# Designing a minibinder for a probable chorismate pyruvate-lyase

The target is a probable chorismate pyruvate-lyase from Commensalibacter.

Target sequence: MIKLCWQNYNEIKDQLSIVEKDWLFDKGSLTKRLIELSQNAFSLEILSEKKQFLREDEYTILNISSLQQAWVREVILKGNDTPWVYARSIILSDSIKENDPETLKNIGKQPLGSMLFNRGSFNRSIIEVTRYPKEIISLEYIHTYLWARRSCFKSNTQTILVQEIFLPEFWKANL

Starting binder: NDDEGEIIRIDFTGMDPDFVDWMFFQFMMLGFVAFAAGNPKVRRAFNRFPRKLAQPGITADQMKDEVDNVIEEMLEILERQ

Modelled complex:
Amino acid sequence: MIKLCWQNYNEIKDQLSIVEKDWLFDKGSLTKRLIELSQNAFSLEILSEKKQFLREDEYTILNISSLQQAWVREVILKGNDTPWVYARSIILSDSIKENDPETLKNIGKQPLGSMLFNRGSFNRSIIEVTRYPKEIISLEYIHTYLWARRSCFKSNTQTILVQEIFLPEFWKANL
Amino acid sequence: NDDEGEIIRIDFTGMDPDFVDWMFFQFMMLGFVAFAAGNPKVRRAFNRFPRKLAQPGITADQMKDEVDNVIEEMLEILERQ
């Protein structure tokens, strides 16, 4: 069993470079920042979108029973067709009223900018960082670690755990 | 679902960063709604959406139209329930 140790800024800061601190603890939109770094050559690949059981560290931060499954999305964010970030997002199904047509109508009627800023109705947890074992992503890579960050976004009705694992080619683009 | 297992790549090259950030959020939220609905027809309707976004040469305006289209399709299915 792989055990992840998530640490806050004060716990990890002395182990990080200036560039690593700047990316891992940036409270802004990572997506927008990656688009800018790629000089508008941004793409994504969808790896998985399914209900699944979670890791122990995920159950802990979400404060839910390990008997529950949750919706999980996994994608690769790419700059210049190069894999930069593996993103694993978990959305709790119990926080949304099922079969509510008004939820869909409200999403489709919002102006472009206000849909982005409905993220502002979420309270973001502190950002935590870990050394993420590569074998969680690929069974071909053992004993290699990648910097990863997580934070939890909570609204009145929804909880989203976002985990972003920075791949080796990302750091090369920042050199 | 006939293309399940196919790698879907959505290319945002040259698009406005604010639009791409908005589009990514819509993609995430619509997937969540489709899952939470607990309805296979709604899920199938959503599964076609990323493939439409992946069409070569798609423009930002066309992506915006596809958001409206998938919402309308999912709503029609839910209203028949």

All structures, and every effect of a change on binding, are computed rather than measured.

## The first helix near the target's Glu49 and Arg73

Binder Phe27 rests against the target's Ile46 and Arg73, and its backbone hydrogen-bonds to that arginine. What does F27Q do?

Prediction: The variant ranks higher and becomes the working design. Gln27 hydrogen-bonds to target Glu49 and Arg73. An amide can both donate and accept hydrogen bonds, which probably suits these opposite charges better than a ring does.

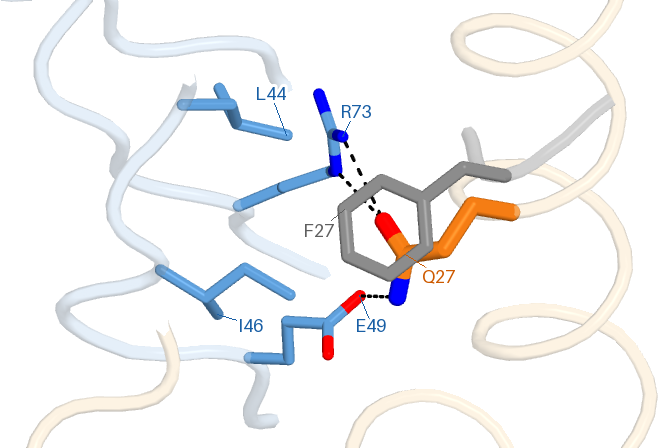
F27Q, with the old side chain in gray, the new one in orange, and target Leu44, Ile46, Glu49 and Arg73 in blue. Throughout, dashed lines are the polar contacts of just the one model drawn; the text counts only contacts that most of the models share.

One turn along, binder Gly31 only grazes target Trp71. How does G31F fare?

Prediction: It ranks lower. The ring reaches target Glu49, Trp71, Val72 and Arg73, but contacts fall away elsewhere, including binder Phe24's with target Phe42. Bulk here may keep the helix from settling.

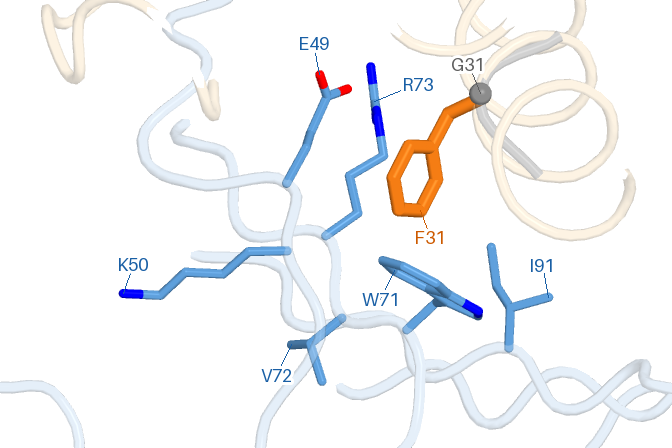
G31F near target Glu49, Trp71, Val72 and Arg73, with the old binder laid onto the new pose.

What if Q27I replaces the glutamine bonded to target Glu49 and Arg73?

Prediction: This variant is predicted to bind worse, so Gln27 stays. Isoleucine cannot form those side-chain bonds and hardly reaches target Leu44 or Ile46, apparently offering little in exchange.

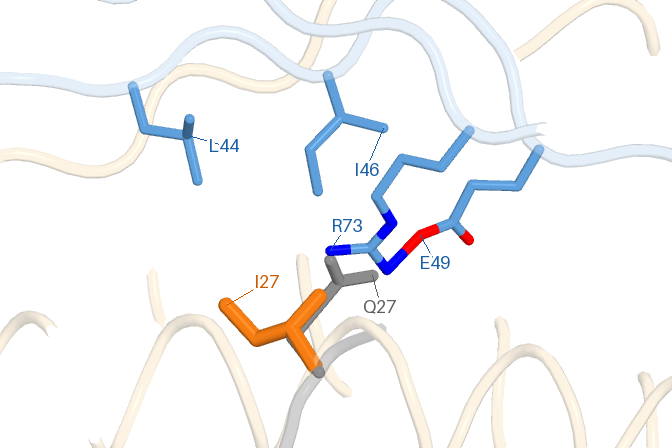
Q27I among target Leu44, Ile46, Glu49 and Arg73.

Binder Thr13, in a loop, touches target Ala41 and shares a backbone hydrogen bond with target Phe42, while binder Gly31 sits near target Trp71. What comes of pairing T13L with G31Y?

Prediction: The pair ranks far lower. Leu13 keeps only faint contact. Tyr31 meets target Glu49, Trp71 and Ile91 and hydrogen-bonds to the target backbone at Lys50 and Val72, but the binder shifts position. Crowding at 31 would fit the G31F result, though the loop change may contribute.

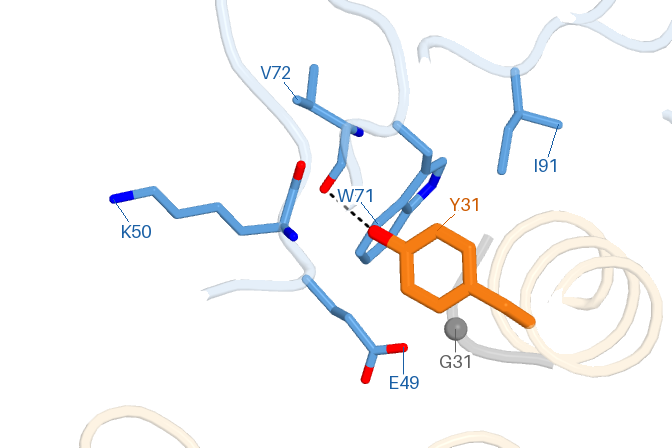
G31Y beside target Glu49, Lys50, Trp71, Val72 and Ile91.

## The paired strand and its loop

On the binder's strand, Arg9 hydrogen-bonds to target Ser43, touches Glu45 and forms a salt bridge with Asp81. Does R9T make a difference?

Prediction: The ranking holds about level, and Arg9 is kept. Threonine only skims the target strand and loses both the hydrogen bond and the salt bridge. These may be worth little because water competes for such groups.

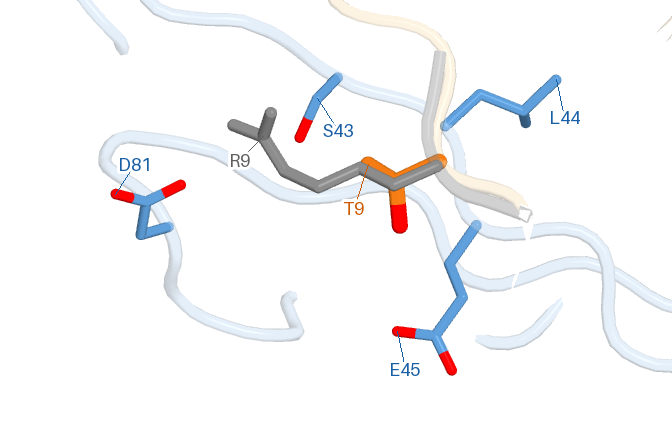
R9T with target Ser43, Leu44, Glu45 and Asp81.

Binder Phe12 lies against target Phe42 and Leu44 and bonds to the former backbone to backbone. What happens when F12Y adds a hydroxyl?

Prediction: Computed binding is much the same, and Phe12 stays. Tyrosine lets go of target Leu44 but keeps its contact and backbone bond with Phe42, perhaps the more important interactions.

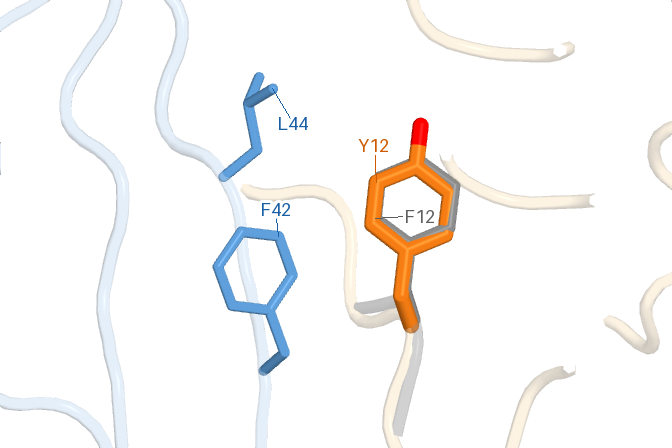
F12Y next to target Phe42 and Leu44.

## The helical face of the binder

Met29, on the binder's first helix, nestles against target Ile91 and Ile107. Where does M29H land?

Prediction: Lower than the working design. Histidine still touches target Ile107 and gains a hydrogen bond to Gln158, but loses Ile91. A flexible, nonpolar chain likely fits between these isoleucines better than a polar ring.

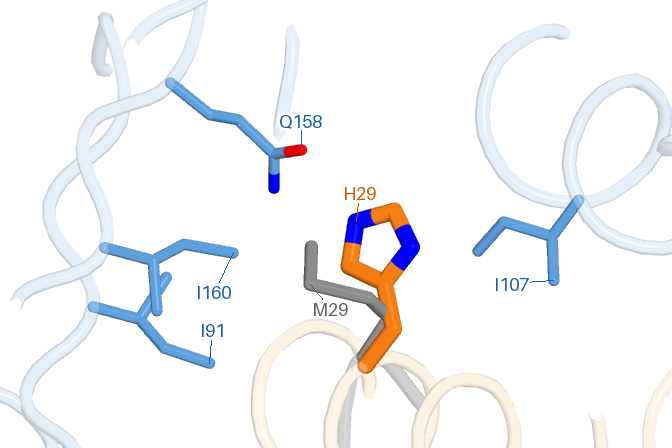
M29H among target Ile91, Ile107, Gln158 and Ile160.

In the binder's third helix, Leu75 contacts target Pro101, Leu104 and Lys105. What follows from shortening it with L75V?

Prediction: The two rank about equally, and Leu75 remains. Valine reaches the same partners, while binder Leu78 and Glu79 gain contact with target Pro101, possibly offsetting the smaller size.

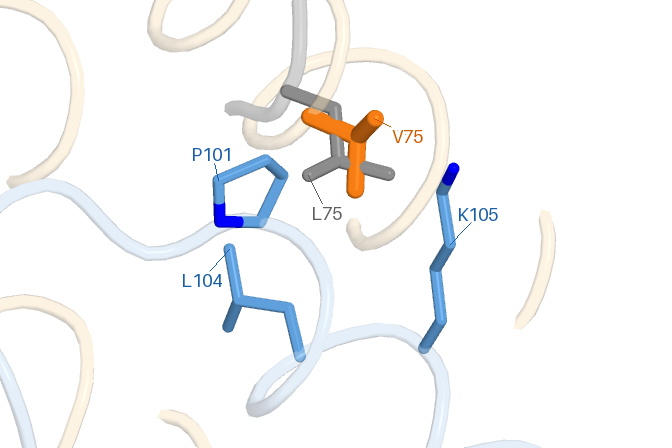
L75V facing target Pro101, Leu104 and Lys105.

Back on the first helix, Phe25 touches target Met115 and Phe122, and Met28 touches target Arg73, Ile91 and Ile160. What if F25R and M28D put charges at both positions?

Prediction: Binding is predicted to be worse. Arg25 makes only glancing contact, including with the target's like-charged Arg119. Asp28 forms a salt bridge with target Arg73 and keeps Ile91, but loses Ile160. Lost nonpolar contact is a plausible cause, though neither change is tested alone.

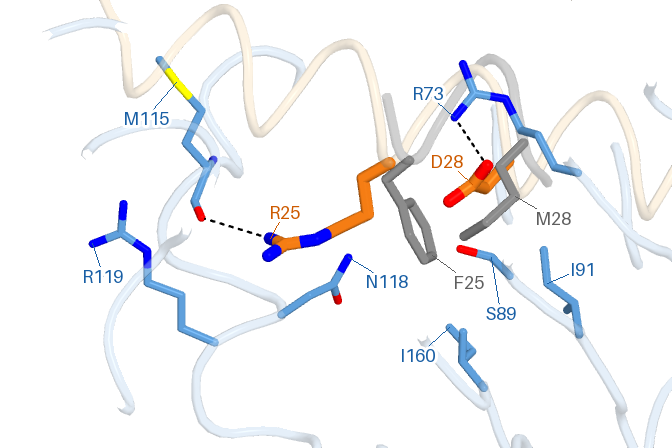
F25R and M28D with target Arg73, Ile91, Met115, Arg119 and Ile160.

The binder's strand residue Asp11 brushes target Phe42 and Ser43. Its helical Asp21 hydrogen-bonds to target Ser29 and touches Thr31, Lys32 and Ser114. How do D11N and D21E fare together?

Prediction: They leave the ranking about where it was and are not adopted. Asn11 stays peripheral, and Glu21 keeps the old contacts while adding a salt bridge to target Lys32. That lysine may have little to gain from a new charged partner.

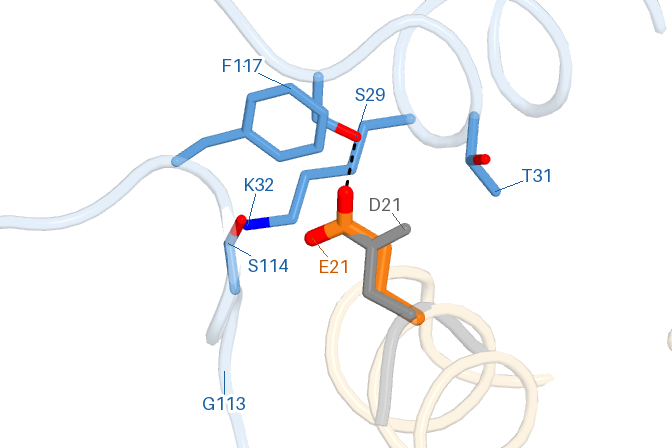
D21E near target Ser29, Thr31, Lys32 and Ser114.

Binder Val20 sits against target Ile35 and Phe42. Does the longer side chain of V20M matter?

Prediction: Hardly at all for the ranking, so Val20 stays. Methionine holds target Ile35 but loses Phe42. Gains elsewhere, such as a salt bridge from binder Asp21 to target Arg119, may balance the losses.

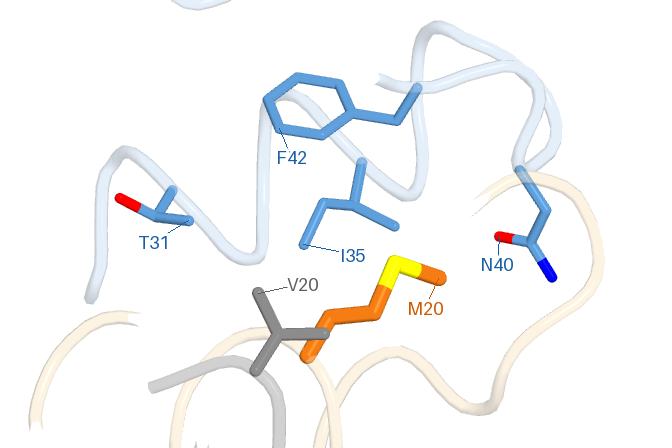
V20M with target Thr31, Ile35, Asn40 and Phe42.

Binder Leu30 touches target Ile107. What does moving its branch point with L30I do?

Prediction: The variant ranks alongside the working design, which keeps Leu30. Isoleucine contacts target Leu116 instead, seemingly an even trade of nonpolar partners.

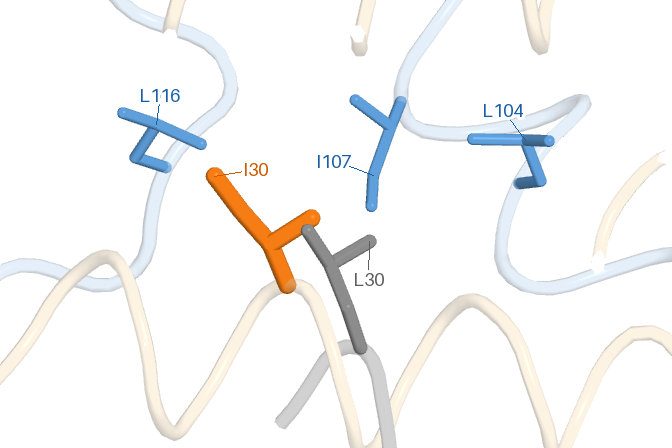
L30I near target Leu104, Ile107 and Leu116.

## The strand beside the target's Glu45 and Ile46

Just before the binder's strand, Ile7 leans on target Glu45. How does I7L compare?

Prediction: No clear difference emerges, and Ile7 is retained. Leucine touches the same glutamate, suggesting that exact shape matters little here.

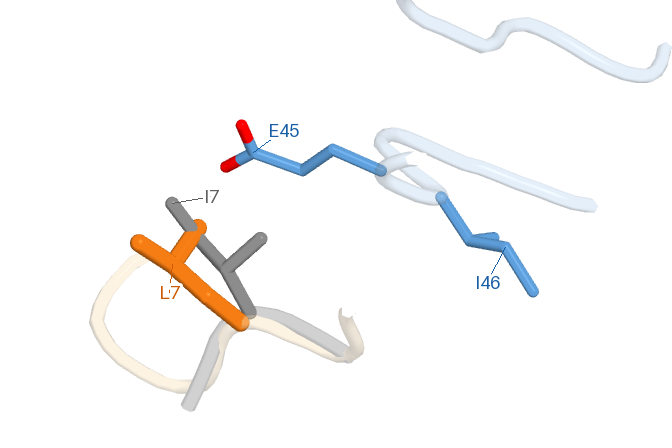
I7L beside target Glu45 and Ile46.

Binder Ile8 pairs with target Ile46 through a backbone hydrogen bond. What about I8V?

Prediction: Expected binding is essentially unchanged, and Ile8 stays. The bond survives, as might be expected when it needs no side chain and both residues favor strands.

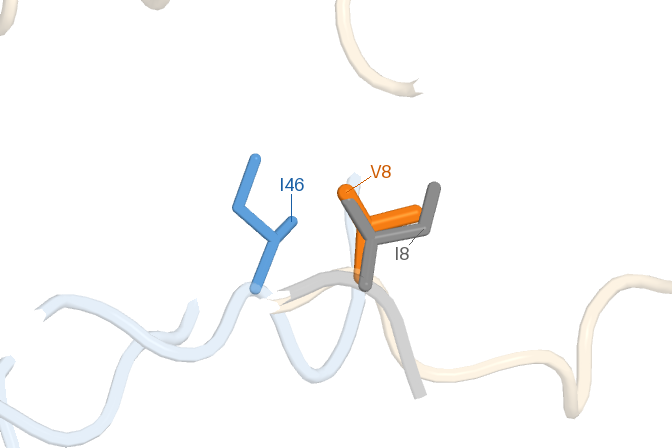
I8V opposite target Ile46.

## The first helix against the target's Trp71 and Phe117

Binder Val33 scarcely reaches target Thr103, Leu104 and Ile107, while binder Phe35 lies against target Lys51 and Trp71. What happens when V33F and F35W enlarge both?

Prediction: The variant is predicted to bind better and becomes the working design. Phe33 engages target Thr103, Leu104 and Phe117. Trp35 keeps the old partners and adds target Glu98. The larger side chains probably fill open space, but their separate contributions are unknown.

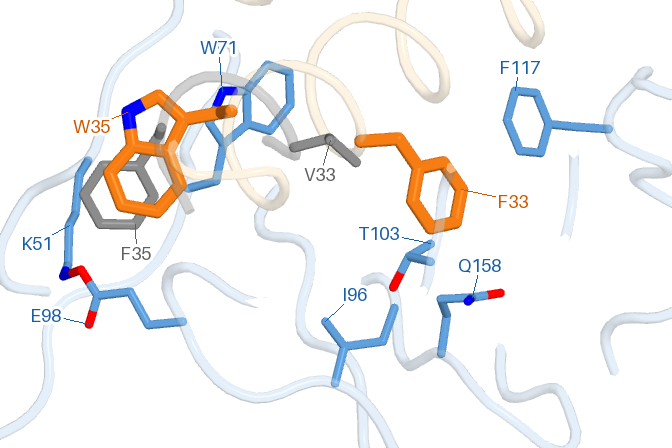
V33F and F35W with target Lys51, Trp71, Glu98, Thr103 and Phe117.

Binder Phe25 now contacts target Phe117, Arg119, Phe122 and Ile160. What is the effect of F25D?

Prediction: It ranks about the same, and Phe25 is kept. Aspartate gives up the ring's contacts for a salt bridge with target Arg119, which binder Asp21 loses. The contacts do not readily explain this tolerance. It hints that the earlier drop with F25R and M28D involved more than losing the ring, although the working design has since changed.

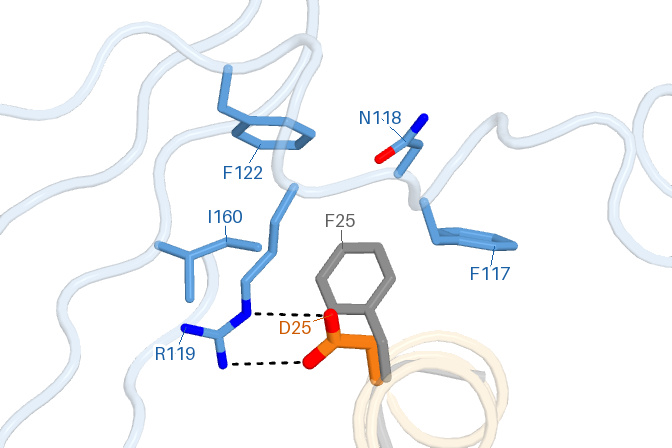
F25D among target Phe117, Arg119, Phe122 and Ile160.

Binder Pro17, at the start of the helix, touches target Lys32 and Ile35, and binder Gly31 still only grazes target Trp71. How do P17Q and G31F do together?

Prediction: They rank far lower and are set aside. Gln17 keeps proline's partners. Phe31 presses against target Glu49 and Trp71, and binder Gln27 loses its hydrogen bond to that glutamate. Bulk at 31 is again a likely culprit, though removing the proline may add to the cost.

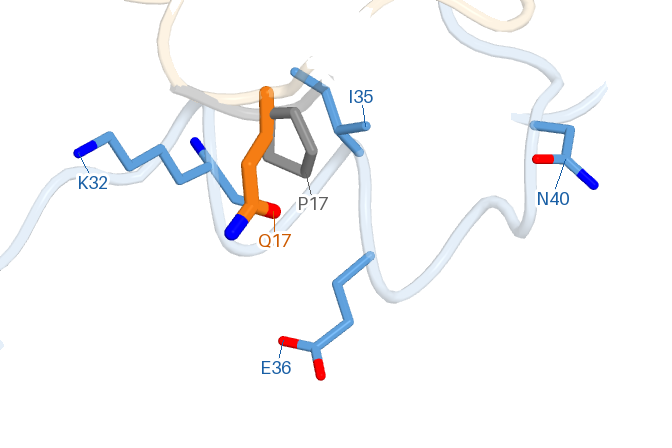
P17Q near target Lys32, Ile35, Glu36 and Asn40.

## The whole interface

The best design carries F27Q, V33F and F35W. It ranks far higher than the start, and its interface is predicted with confidence.

Final binder: NDDEGEIIRIDFTGMDPDFVDWMFFQQMMLGFFAWAAGNPKVRRAFNRFPRKLAQPGITADQMKDEVDNVIEEMLEILERQ

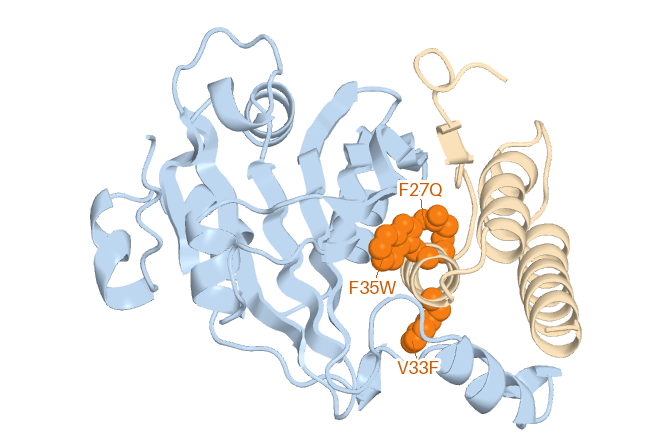
The final complex, with the target pale blue, the binder pale orange and the side chains that differ from the start as orange spheres.

The predictions favor a binder that lays a strand and a long helix against this target. Binder Ile8, Ile10, Phe12 and Gly14 form backbone hydrogen bonds along the target from Ile46 to Asn40, and the side-chain changes tried at binder positions 7, 8, 9 and 12 make little difference.

On the helix, they favor a polar amide at 27 to bridge target Glu49 and Arg73, and nonpolar methionine at 29, and probably 28, against target Ile91 and Ile160. Large aromatics at 33 and 35 are favored as a pair. Binder Phe24 and Phe32 add nonpolar contact and Asp18 pairs with target Lys32, though none of these is varied. Position 25 accepts either phenylalanine or aspartate, and 20, 30 and 75 tolerate the nonpolar swaps tried.

The predictions argue against hydrophobic residues at 27, histidine at 29, and arginine at 25 combined with aspartate at 28. They also favor leaving Gly31 alone: every variant with a ring there gains local contacts yet ranks lower.